The starting design was an antibody Fv set against a helix and a neighbouring strand of its target, a glutaredoxin domain-containing protein. All structures and binding outcomes described here were predicted from models, not measured.

Target sequence: MPPFLKPNCENKMEFYMVYGITDCPACLRACALLMENEKEYVFVETDFSSTYRKQLKEQFKWNTFPIIVIIKEGGEEVIGGYTDLEYVIKKESIAPT

Starting design: VH: EVQLEQSGAELMKPGASVKISCKATGYSLNDYFTEWIKQRPGHSLEWIGEIYAGDGFVYYNEKVKGKVTFTADASSNTAYMQLSSLTSEDSAVYYCARTNPRDNYWGQGTTLTVSS VL: DIELTQSPATLSVTPGDSVSLSCRASQSVSSYLHWYQQKSHESPRLLIKYATSLESGIPSRFSGSGSGTDFTLSINSVETEDFGVYFCQQTVQPLRTFGGGTKLDIK

A model of the two together, with the target as the first chain:
């Protein structure tokens, strides 16, 4: 529902960006974890541009792949790598609110 | 009332290992993450990581991976942090905590001194 | 890692003065910025959570402001019990980090 159509009070649009490379087990595990938890995500294959990979690391202040970012209504937040995503998902699974 | 009681001060030699305990009262460790924080004299606080005692899930600060191991004992409601291959850089006060900013419970701290 | 830079490193004041302590993040932490006080030989004490929310039991002379990268802790009319070190902490990422601290000393 577009925002200008007066959606319900809980318009919580969010999805994940997984910036990764080919033959990256952690990248695959990150996508699998997101799918298992029914999270929407986009995987960005960055193999063919070393310049873009350098820009991503600089932009997100993260030096390894995958680089995982959550896109929210209030902007983007860097999660980190697979172990950081695993932690975030874990915290969500035990939070009562 | 929630309390976190830590084990007493430790004096250790380089190369040794030490295990610091954090006993929780007033709640079950199985229901919350227990955090560990390091503070060297005259320095800021360094977040080490946390453990969820309910299933043993751990998250470590990458800087301390291989140095630190978290465990917990549900029957004694106690969390543990083991430091291995001690060096003088490990001399600090170590705190356990349950914060998740909504909570504000800290142990009293355990002083570790590593000297030759 | 998200670096938090606190300034000044030390601030000397007389009781009754009002002060502002700065915390600047190396990247946006949104409002996930918290303030702690630590007195000698004590554990840290939470003062402000989520940049602006006063923790229960903390005197109203403490207040927080800011979002994104620039944050301020204000103490209106410092009391003798307020001397100690103040730390900011971010929790926007799984890896929590603290600022280097501002020491509030009696002049």
């Amino acid at each position: 529902m577009p925002p200008f159509l007066k959606p319900n009070c809980e318009n919580k649009m969010e999805f994940y960006m997984v910036y990764g490379i080919t033959d990256c087990p952690a990248c695959l595990r990150a996508c699998a974890l997101l799918m298992e938890n029914e999270k929407e995500y986009v995987f960005v294959e960055t193999d063919f541009s070393s310049t873009y990979r350098k820009q991503l690391k600089e932009q997100f202040k993260w030096n390894t792949f995958p680089i995982i970012v959550i896109i929210k209504e209030g902007g983007e937040e860097v999660i980190g790598g697979y172990t950081d995503l695993e932690y975030v998902i874990k915290k969500e699974s035990i939070a009562p609110t | 009332e929630v309390q976190l009681e830590q084990s007493g001060a430790e004096l250790m030699k380089p190369g040794a290992s030490v295990k610091i305990s954090c006993k929780a009262t007033g709640y079950s460790l199985n229901d919350y993450f227990t955090e560990w924080i390091k503070q060297r004299p005259g320095h800021s606080l360094e977040w080490i990581g946390e453990i969820y005692a309910g299933d043993g899930f751990v998250y470590y600060n990458e800087k301390v991976k291989g140095k630190v191991t978290f465990t917990a004992d549900a029957s004694s409601n106690t969390a543990y942090m083991q430091l291995s291959s001690l060096t003088s850089e490990d001399s600090a006060v170590y705190y356990c905590a349950r914060t998740n900013p909504r909570d504000n419970y800290w142990g009293q701290g355990t002083t570790l001194t590593v000297s030759s | 890692d998200i670096e938090l830079t606190q300034s000044p490193a030390t601030l000397s004041v007389t009781p009754g003065d009002s002060v502002s302590l700065s915390c600047r993040a190396s990247q946006s932490v949104s409002s996930y910025l918290h303030w702690y006080q630590q007195k000698s030989h004590e554990s840290p004490r939470l003062l402000i959570k989520y940049a602006t929310s006063l923790e229960s039991g903390i005197p109203s002379r403490f207040s927080g402001s800011g979002s994104g990268t620039d944050f301020t802790l204000s103490i209106n009319s410092v009391e003798t019990e307020d001397f100690g070190v103040y730390f900011c902490q971010q929790t926007v990422q799984p890896l929590r980090t603290f600022g280097g601290g501002t020491k509030l000393d009696i002049k």

Numbering runs sequentially along each chain; antibody residues are marked VH or VL, and unmarked residues belong to the target. VH Phe33, Tyr52, Phe57 and Tyr59 covered the target helix from Asp84 to Ile94, while VH Glu50 and VH Asp55 formed salt bridges with Lys91 and Lys90, respectively. VL reached both the helix and the strand carrying Glu77 and Val78. Each step modified the best design so far, called the template.

## Step 1: VH Phe33Tyr/VL Tyr32Phe

VH Phe33, in CDR-H1, lay against Tyr87, Lys90, Lys91 and Ile94, while VL Tyr32, in CDR-L1, grazed Lys72 and Glu77. In a word, the prediction was worse, and by a wide margin. No reliable pose emerged. An added hydroxyl may have crowded the helix, but neither change was tested alone.

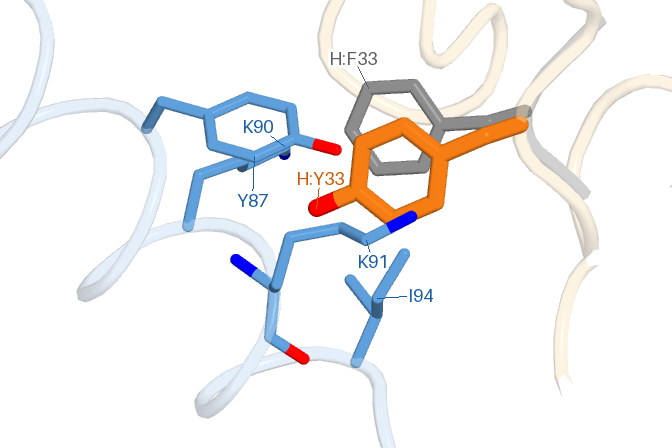
VH Phe33Tyr is overlaid on the template's pose, with the old side chain gray, the new one orange, and target Tyr87, Lys90, Lys91 and Ile94 blue. Only one of the repeated predictions is pictured each time, with dashes for its possible hydrogen bonds; the description keeps to bonds found in a majority of the models.

## Step 2: VH Tyr52His

VH Tyr52, in CDR-H2, rested on Lys90 and Ile94. With histidine, predicted binding came out far weaker than for the template. The complex could not be modelled with confidence. A smaller, more polar ring probably covered the isoleucine and the lysine's hydrocarbon stem less well.

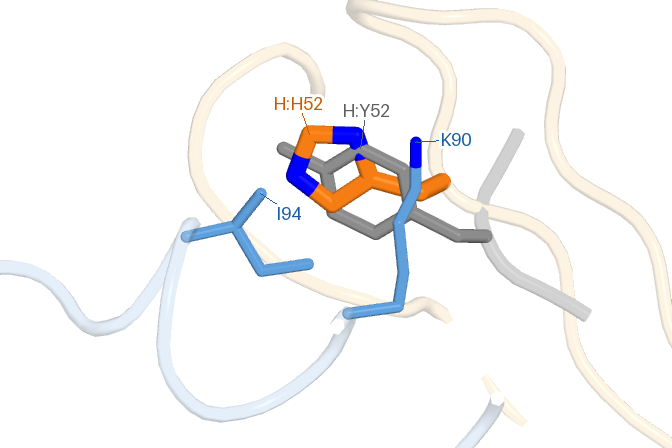
VH Tyr52His is shown beside target Lys90 and Ile94.

## Step 3: VL Pro94Lys

VL Pro94, in CDR-L3, nestled against Asp84, Tyr87 and Val88. There was reason to expect that lysine made binding much weaker. Its contacts remained uncertain, but a long, charged chain plausibly sacrificed both the compact fit and the backbone restraint of proline.

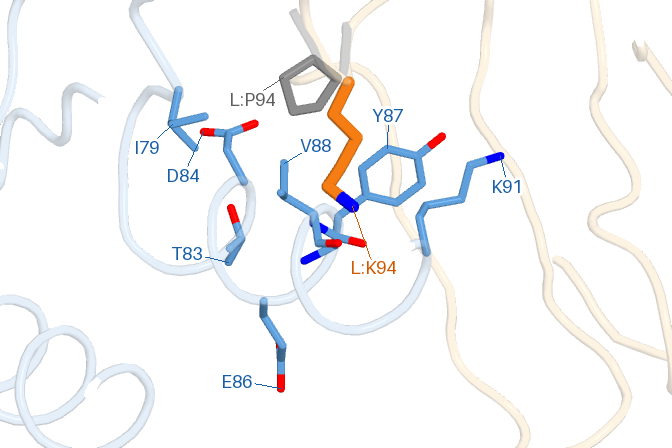
VL Pro94Lys is overlaid on the template's pose near target Asp84, Tyr87, Val88 and Lys91.

## Step 4: VL Gln93Arg

VL Gln93, in CDR-L3, hydrogen-bonded to the backbone of Val78. The predicted binding outlook for arginine was likely neutral. It leaned on Val78 and bonded to the Phe60 backbone instead, apparently an even trade. The template kept glutamine.

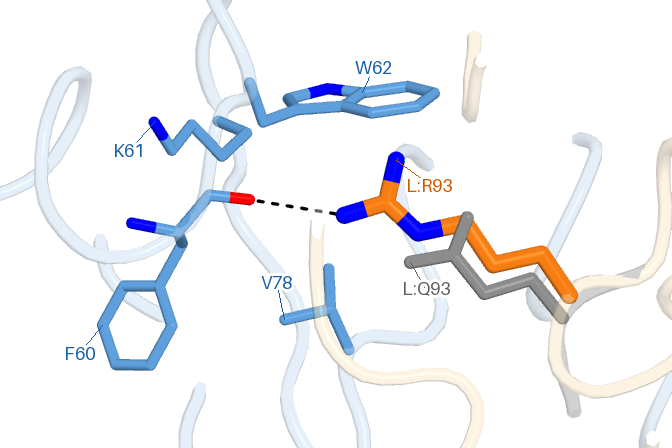
VL Gln93Arg is shown with target Phe60, Lys61, Trp62 and Val78.

## Step 5: VH Tyr52Glu/VL Tyr32Arg

VH Tyr52 covered Lys90 and Ile94, whereas VL Tyr32 only brushed Lys72 and Glu77. In the modelled complex, the pair was strongly affinity-reducing. No dependable pose was found. Losing the VH ring may have outweighed any new charge attraction, consistent with step 2, although the two effects could not be separated.

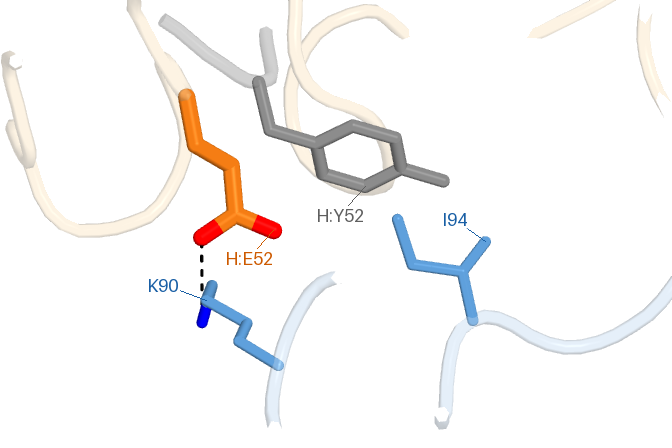
VH Tyr52Glu is shown beside target Lys90 and Ile94.

## Step 6: VL Arg96Tyr

VL Arg96, in CDR-L3, hydrogen-bonded to Tyr87 but sat near the like charge of Lys91. Against this target, tyrosine was predicted to be highly unfavorable. The variant had no convincing placement, suggesting that relief of repulsion did not compensate for a rigid ring in place of flexible arginine.

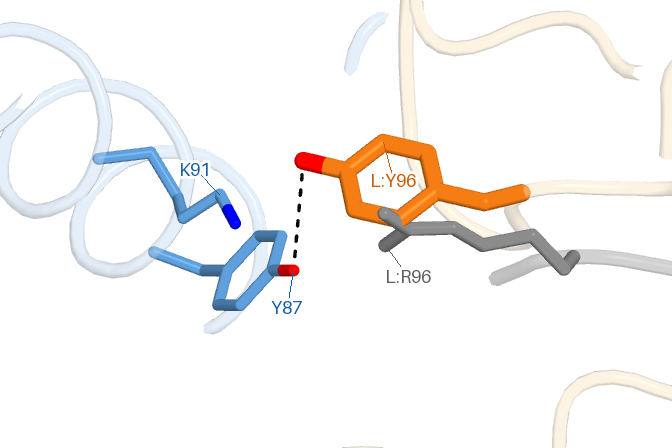
VL Arg96Tyr is shown with target Tyr87 and Lys91.

## Step 7: VL Arg96Trp

The same arginine, beside Tyr87 and Lys91, became tryptophan. The computed verdict, in brief, was far worse. The pose was again unresolved, and the two results together suggested that this site accommodated bulky aromatics poorly.

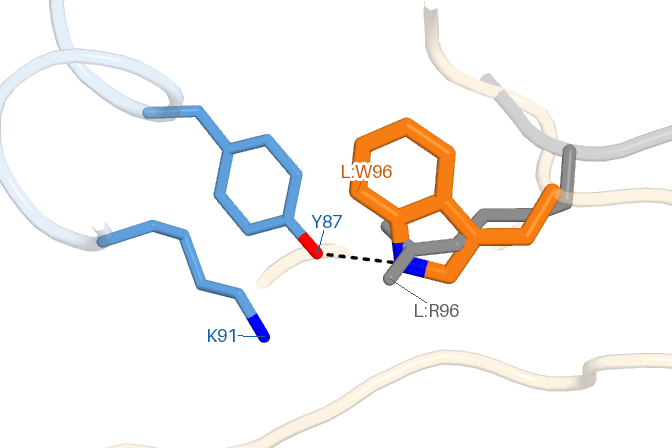
VL Arg96Trp is shown with target Tyr87 and Lys91.

## Step 8: VH Phe57Tyr

VH Phe57, in CDR-H2, pressed against Glu86, Tyr87 and Lys90. With tyrosine, modelled binding came out far weaker than for the template. No trustworthy structure showed why, though the hydroxyl may have been crowded or buried without a partner.

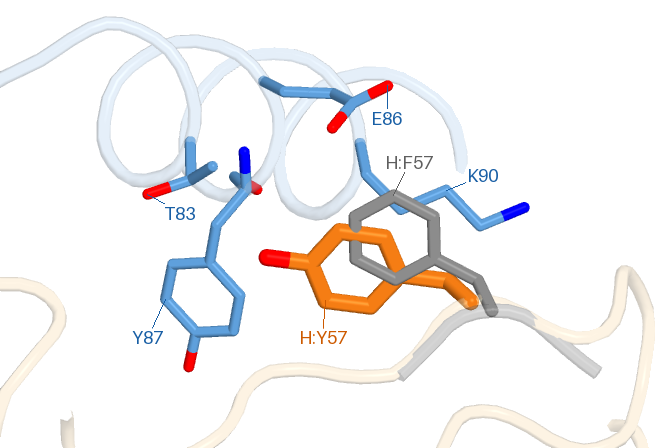
VH Phe57Tyr is overlaid on the template's pose beside target Thr83, Glu86, Tyr87 and Lys90.

## Step 9: VH Pro101Lys/Asn104Ser

Neither of these CDR-H3 residues made lasting contact with the target. There was reason to expect that the pair of changes made binding stronger, and the variant became the template. The new residues also lacked steady contacts, but VL Tyr32 gained a hydrogen bond to Lys72. An indirect effect through loop shape was plausible, with neither change individually creditable.

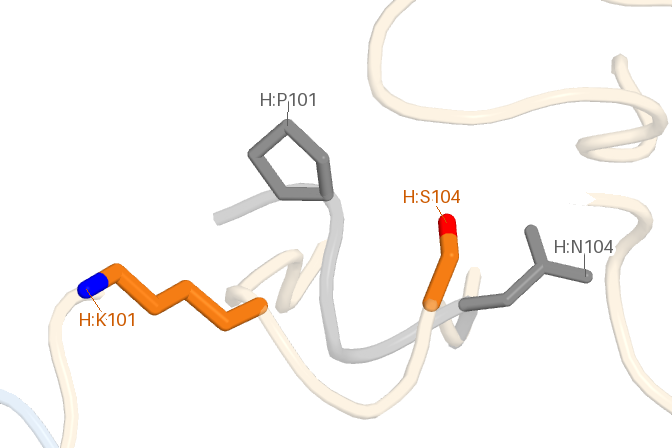
VH Pro101Lys/Asn104Ser is shown with the old binder overlaid on the new pose and no target residue close enough to draw.

## Step 10: VH Phe57Thr/VL Ser30Tyr

VH Phe57 lay across Glu86, Tyr87 and Lys90, while VL Ser30, in CDR-L1, just reached Glu77. The predicted binding outlook was likely negative, markedly so. The model settled on no credible pose. Loss of aromatic packing was a reasonable explanation, though added bulk in VL could have contributed.

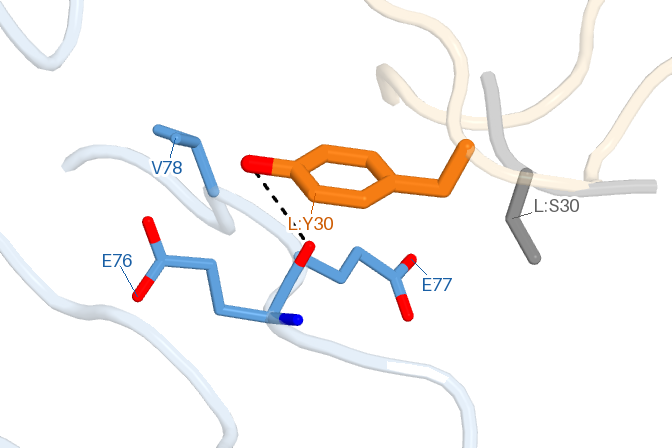
VL Ser30Tyr is shown beside target Glu76, Glu77 and Val78.

## Step 11: VL Tyr32Lys

VL Tyr32 now hydrogen-bonded to Lys72 and rested against Glu77. For the complex, lysine was computed to be an affinity-enhancing change, and it was carried forward. It formed a salt bridge with Glu77, while VL Ser30 gained packing and a hydrogen bond to the same glutamate. These gains apparently outweighed the lost bond and the nearby positive charge of Lys72.

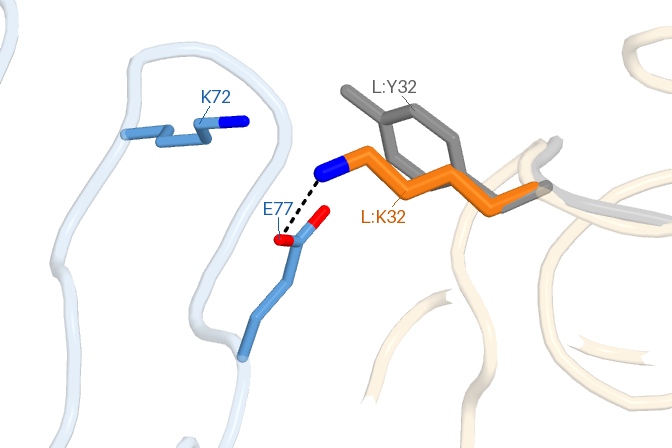
VL Tyr32Lys is shown with target Lys72 and Glu77.

## Step 12: VL Ser30Arg

VL Ser30 touched Glu77 and hydrogen-bonded to it. Toward the target, arginine was predicted to be favorable, and it entered the template. It made a second salt bridge to Glu77, lay against Gly75 and bonded to the Glu73 backbone. Elsewhere, VL Pro94 gained contact with Ile79 and VL Gln93 lost its bond to Val78. Arginine's reach and multiple donors probably let it engage strand and loop together, despite nearby Lys72.

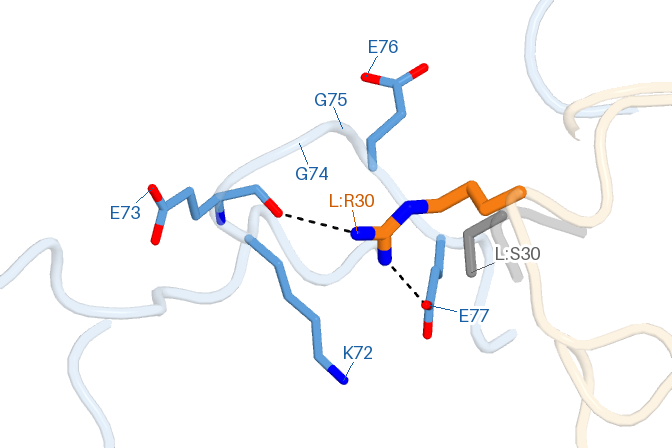
VL Ser30Arg is shown along the target segment from Lys72 to Glu77.

## Step 13: VL Gln93Arg

In this template, VL Gln93 only skimmed Val78. Summed up in a word, the prediction for arginine was neutral, and it was not retained. It restored the Val78 backbone bond, while VH Asn100 met Pro96 and VH Arg102 bonded to the Thr97 backbone. The cost of ordering and desolvating these groups may have cancelled the gains.

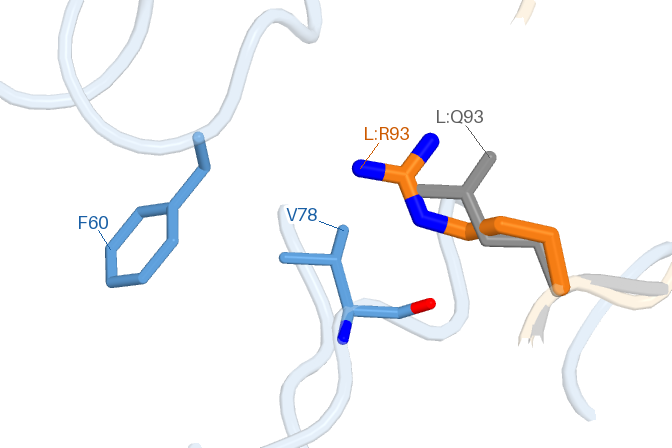
VL Gln93Arg is shown with target Phe60 and Val78.

## Step 14: VH Asn30Thr

VH Asn30, in CDR-H1, had no persistent target partner. With threonine, predicted binding came out about equal to that of the template, which stood. Threonine found no partner either, which probably explained the indifference.

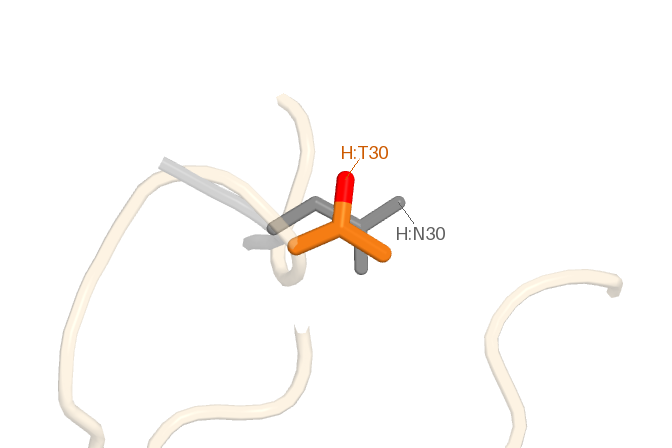
VH Asn30Thr is shown with no target residue within drawing range.

## Step 15: VL Gln93Leu

VL Gln93 still made only glancing contact with Val78. There was reason to expect that leucine made binding neither stronger nor weaker, and it was set aside. Leucine met Tyr87, Val88 and Lys91, while VH Phe33 gained contact with Tyr87 and VH Asn100 with Pro96. However, VH Tyr59 lost its packing against Thr83, as did VL Arg30 against Gly75 and Glu77. Contact seemed merely redistributed.

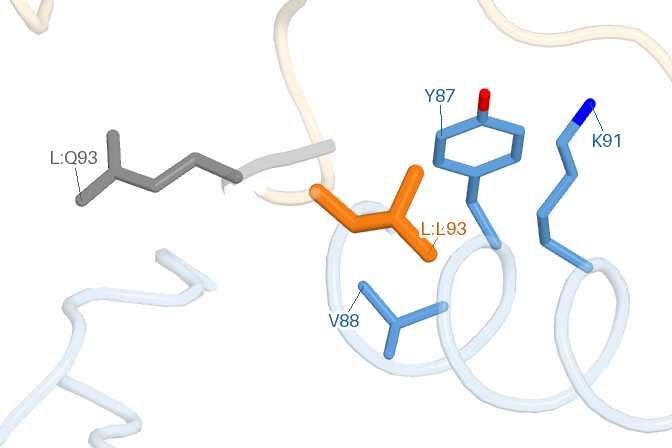
VL Gln93Leu is shown near target Tyr87, Val88 and Lys91, with the old binder overlaid on the new pose.

## Step 16: VH Arg102Asp

VH Arg102, in CDR-H3, leaned on Pro96 near the target's C-terminus. The computed binding outlook was likely neutral, so arginine stayed. Aspartate held no steady contact, implying that this peripheral interaction contributed little.

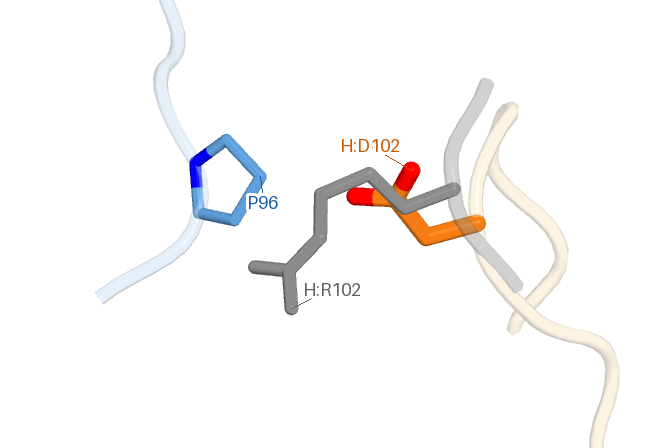
VH Arg102Asp is shown beside target Pro96.

## Step 17: VL Gln93Ile

Isoleucine replaced VL Gln93 at its marginal contact with Val78. In the complex, this was predicted to be an affinity-reducing change. Isoleucine touched Val78 just as lightly, so contacts did not explain the result. Branching beside the backbone, absent from glutamine, arginine and leucine, may have strained the loop.

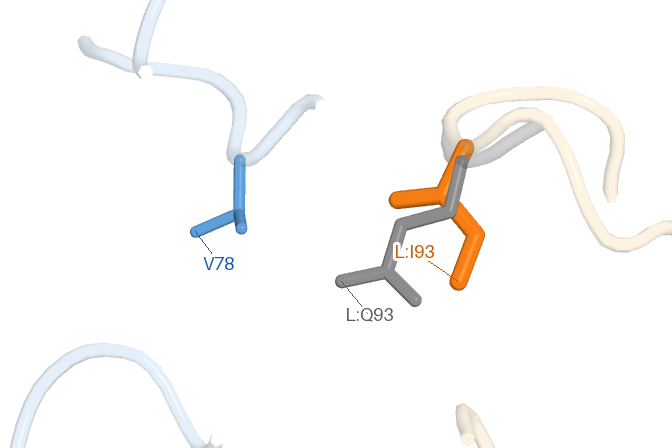
VL Gln93Ile is shown beside target Val78.

## Step 18: VL Lys32Asn

VL Lys32 formed a salt bridge with Glu77, close to Lys72. Against the target, asparagine was predicted to be strongly unfavorable. It kept no stable contact, and VL Arg30 lost its packing against Gly75. The short, neutral amide presumably lacked the reach and charge to hold Glu77.

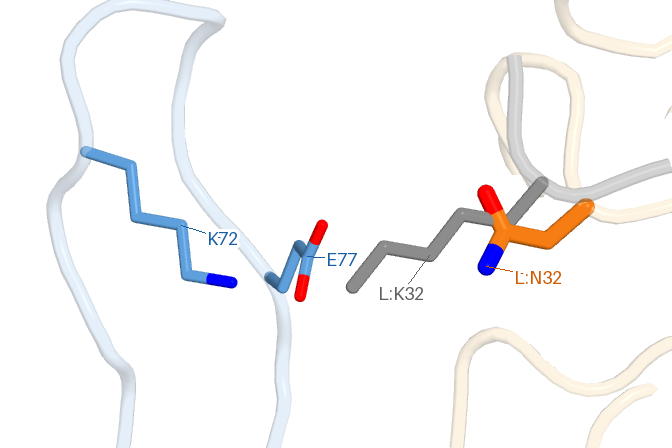
VL Lys32Asn is shown with target Lys72 and Glu77.

## The resulting design

The best design was the template from step 12, carrying VH Pro101Lys/Asn104Ser and VL Ser30Arg/Tyr32Lys. Its interface was confidently modelled, and its predicted binding was far better than at the start.

Final design: VH: EVQLEQSGAELMKPGASVKISCKATGYSLNDYFTEWIKQRPGHSLEWIGEIYAGDGFVYYNEKVKGKVTFTADASSNTAYMQLSSLTSEDSAVYYCARTNKRDSYWGQGTTLTVSS VL: DIELTQSPATLSVTPGDSVSLSCRASQSVRSKLHWYQQKSHESPRLLIKYATSLESGIPSRFSGSGSGTDFTLSINSVETEDFGVYFCQQTVQPLRTFGGGTKLDIK

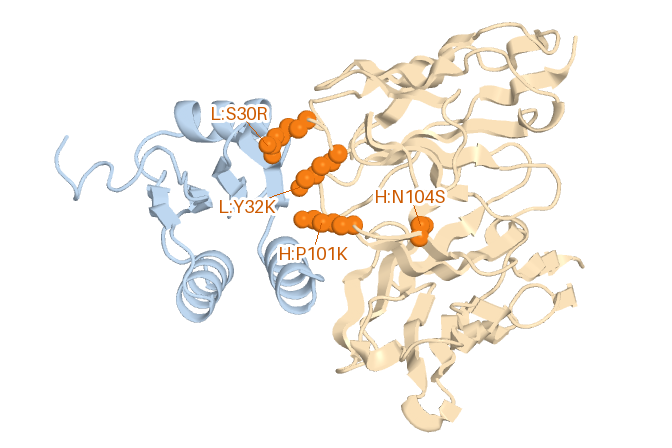
The final complex is shown with the target pale blue, the binder pale orange and the changed side chains as orange spheres.

On the target helix, the predictions favored keeping the aromatic cover of VH Phe33, Tyr52 and Phe57, together with compact VL Pro94 and flexible VL Arg96. VH Tyr59 and the acidic VH Glu50 and Asp55 maintained contacts there but were never varied. At the strand, the predictions favored long, positive side chains, VL Arg30 and VL Lys32, converging on Glu77. They also favored the paired CDR-H3 changes, which apparently acted indirectly.

The changes to avoid were even modest substitutions of the CDR-H2 rings at VH 52 and 57, lysine at VL 94, aromatics at VL 96, isoleucine at VL 93 and a short, neutral residue at VL 32. Extra contacts from VL 93 brought no predicted benefit.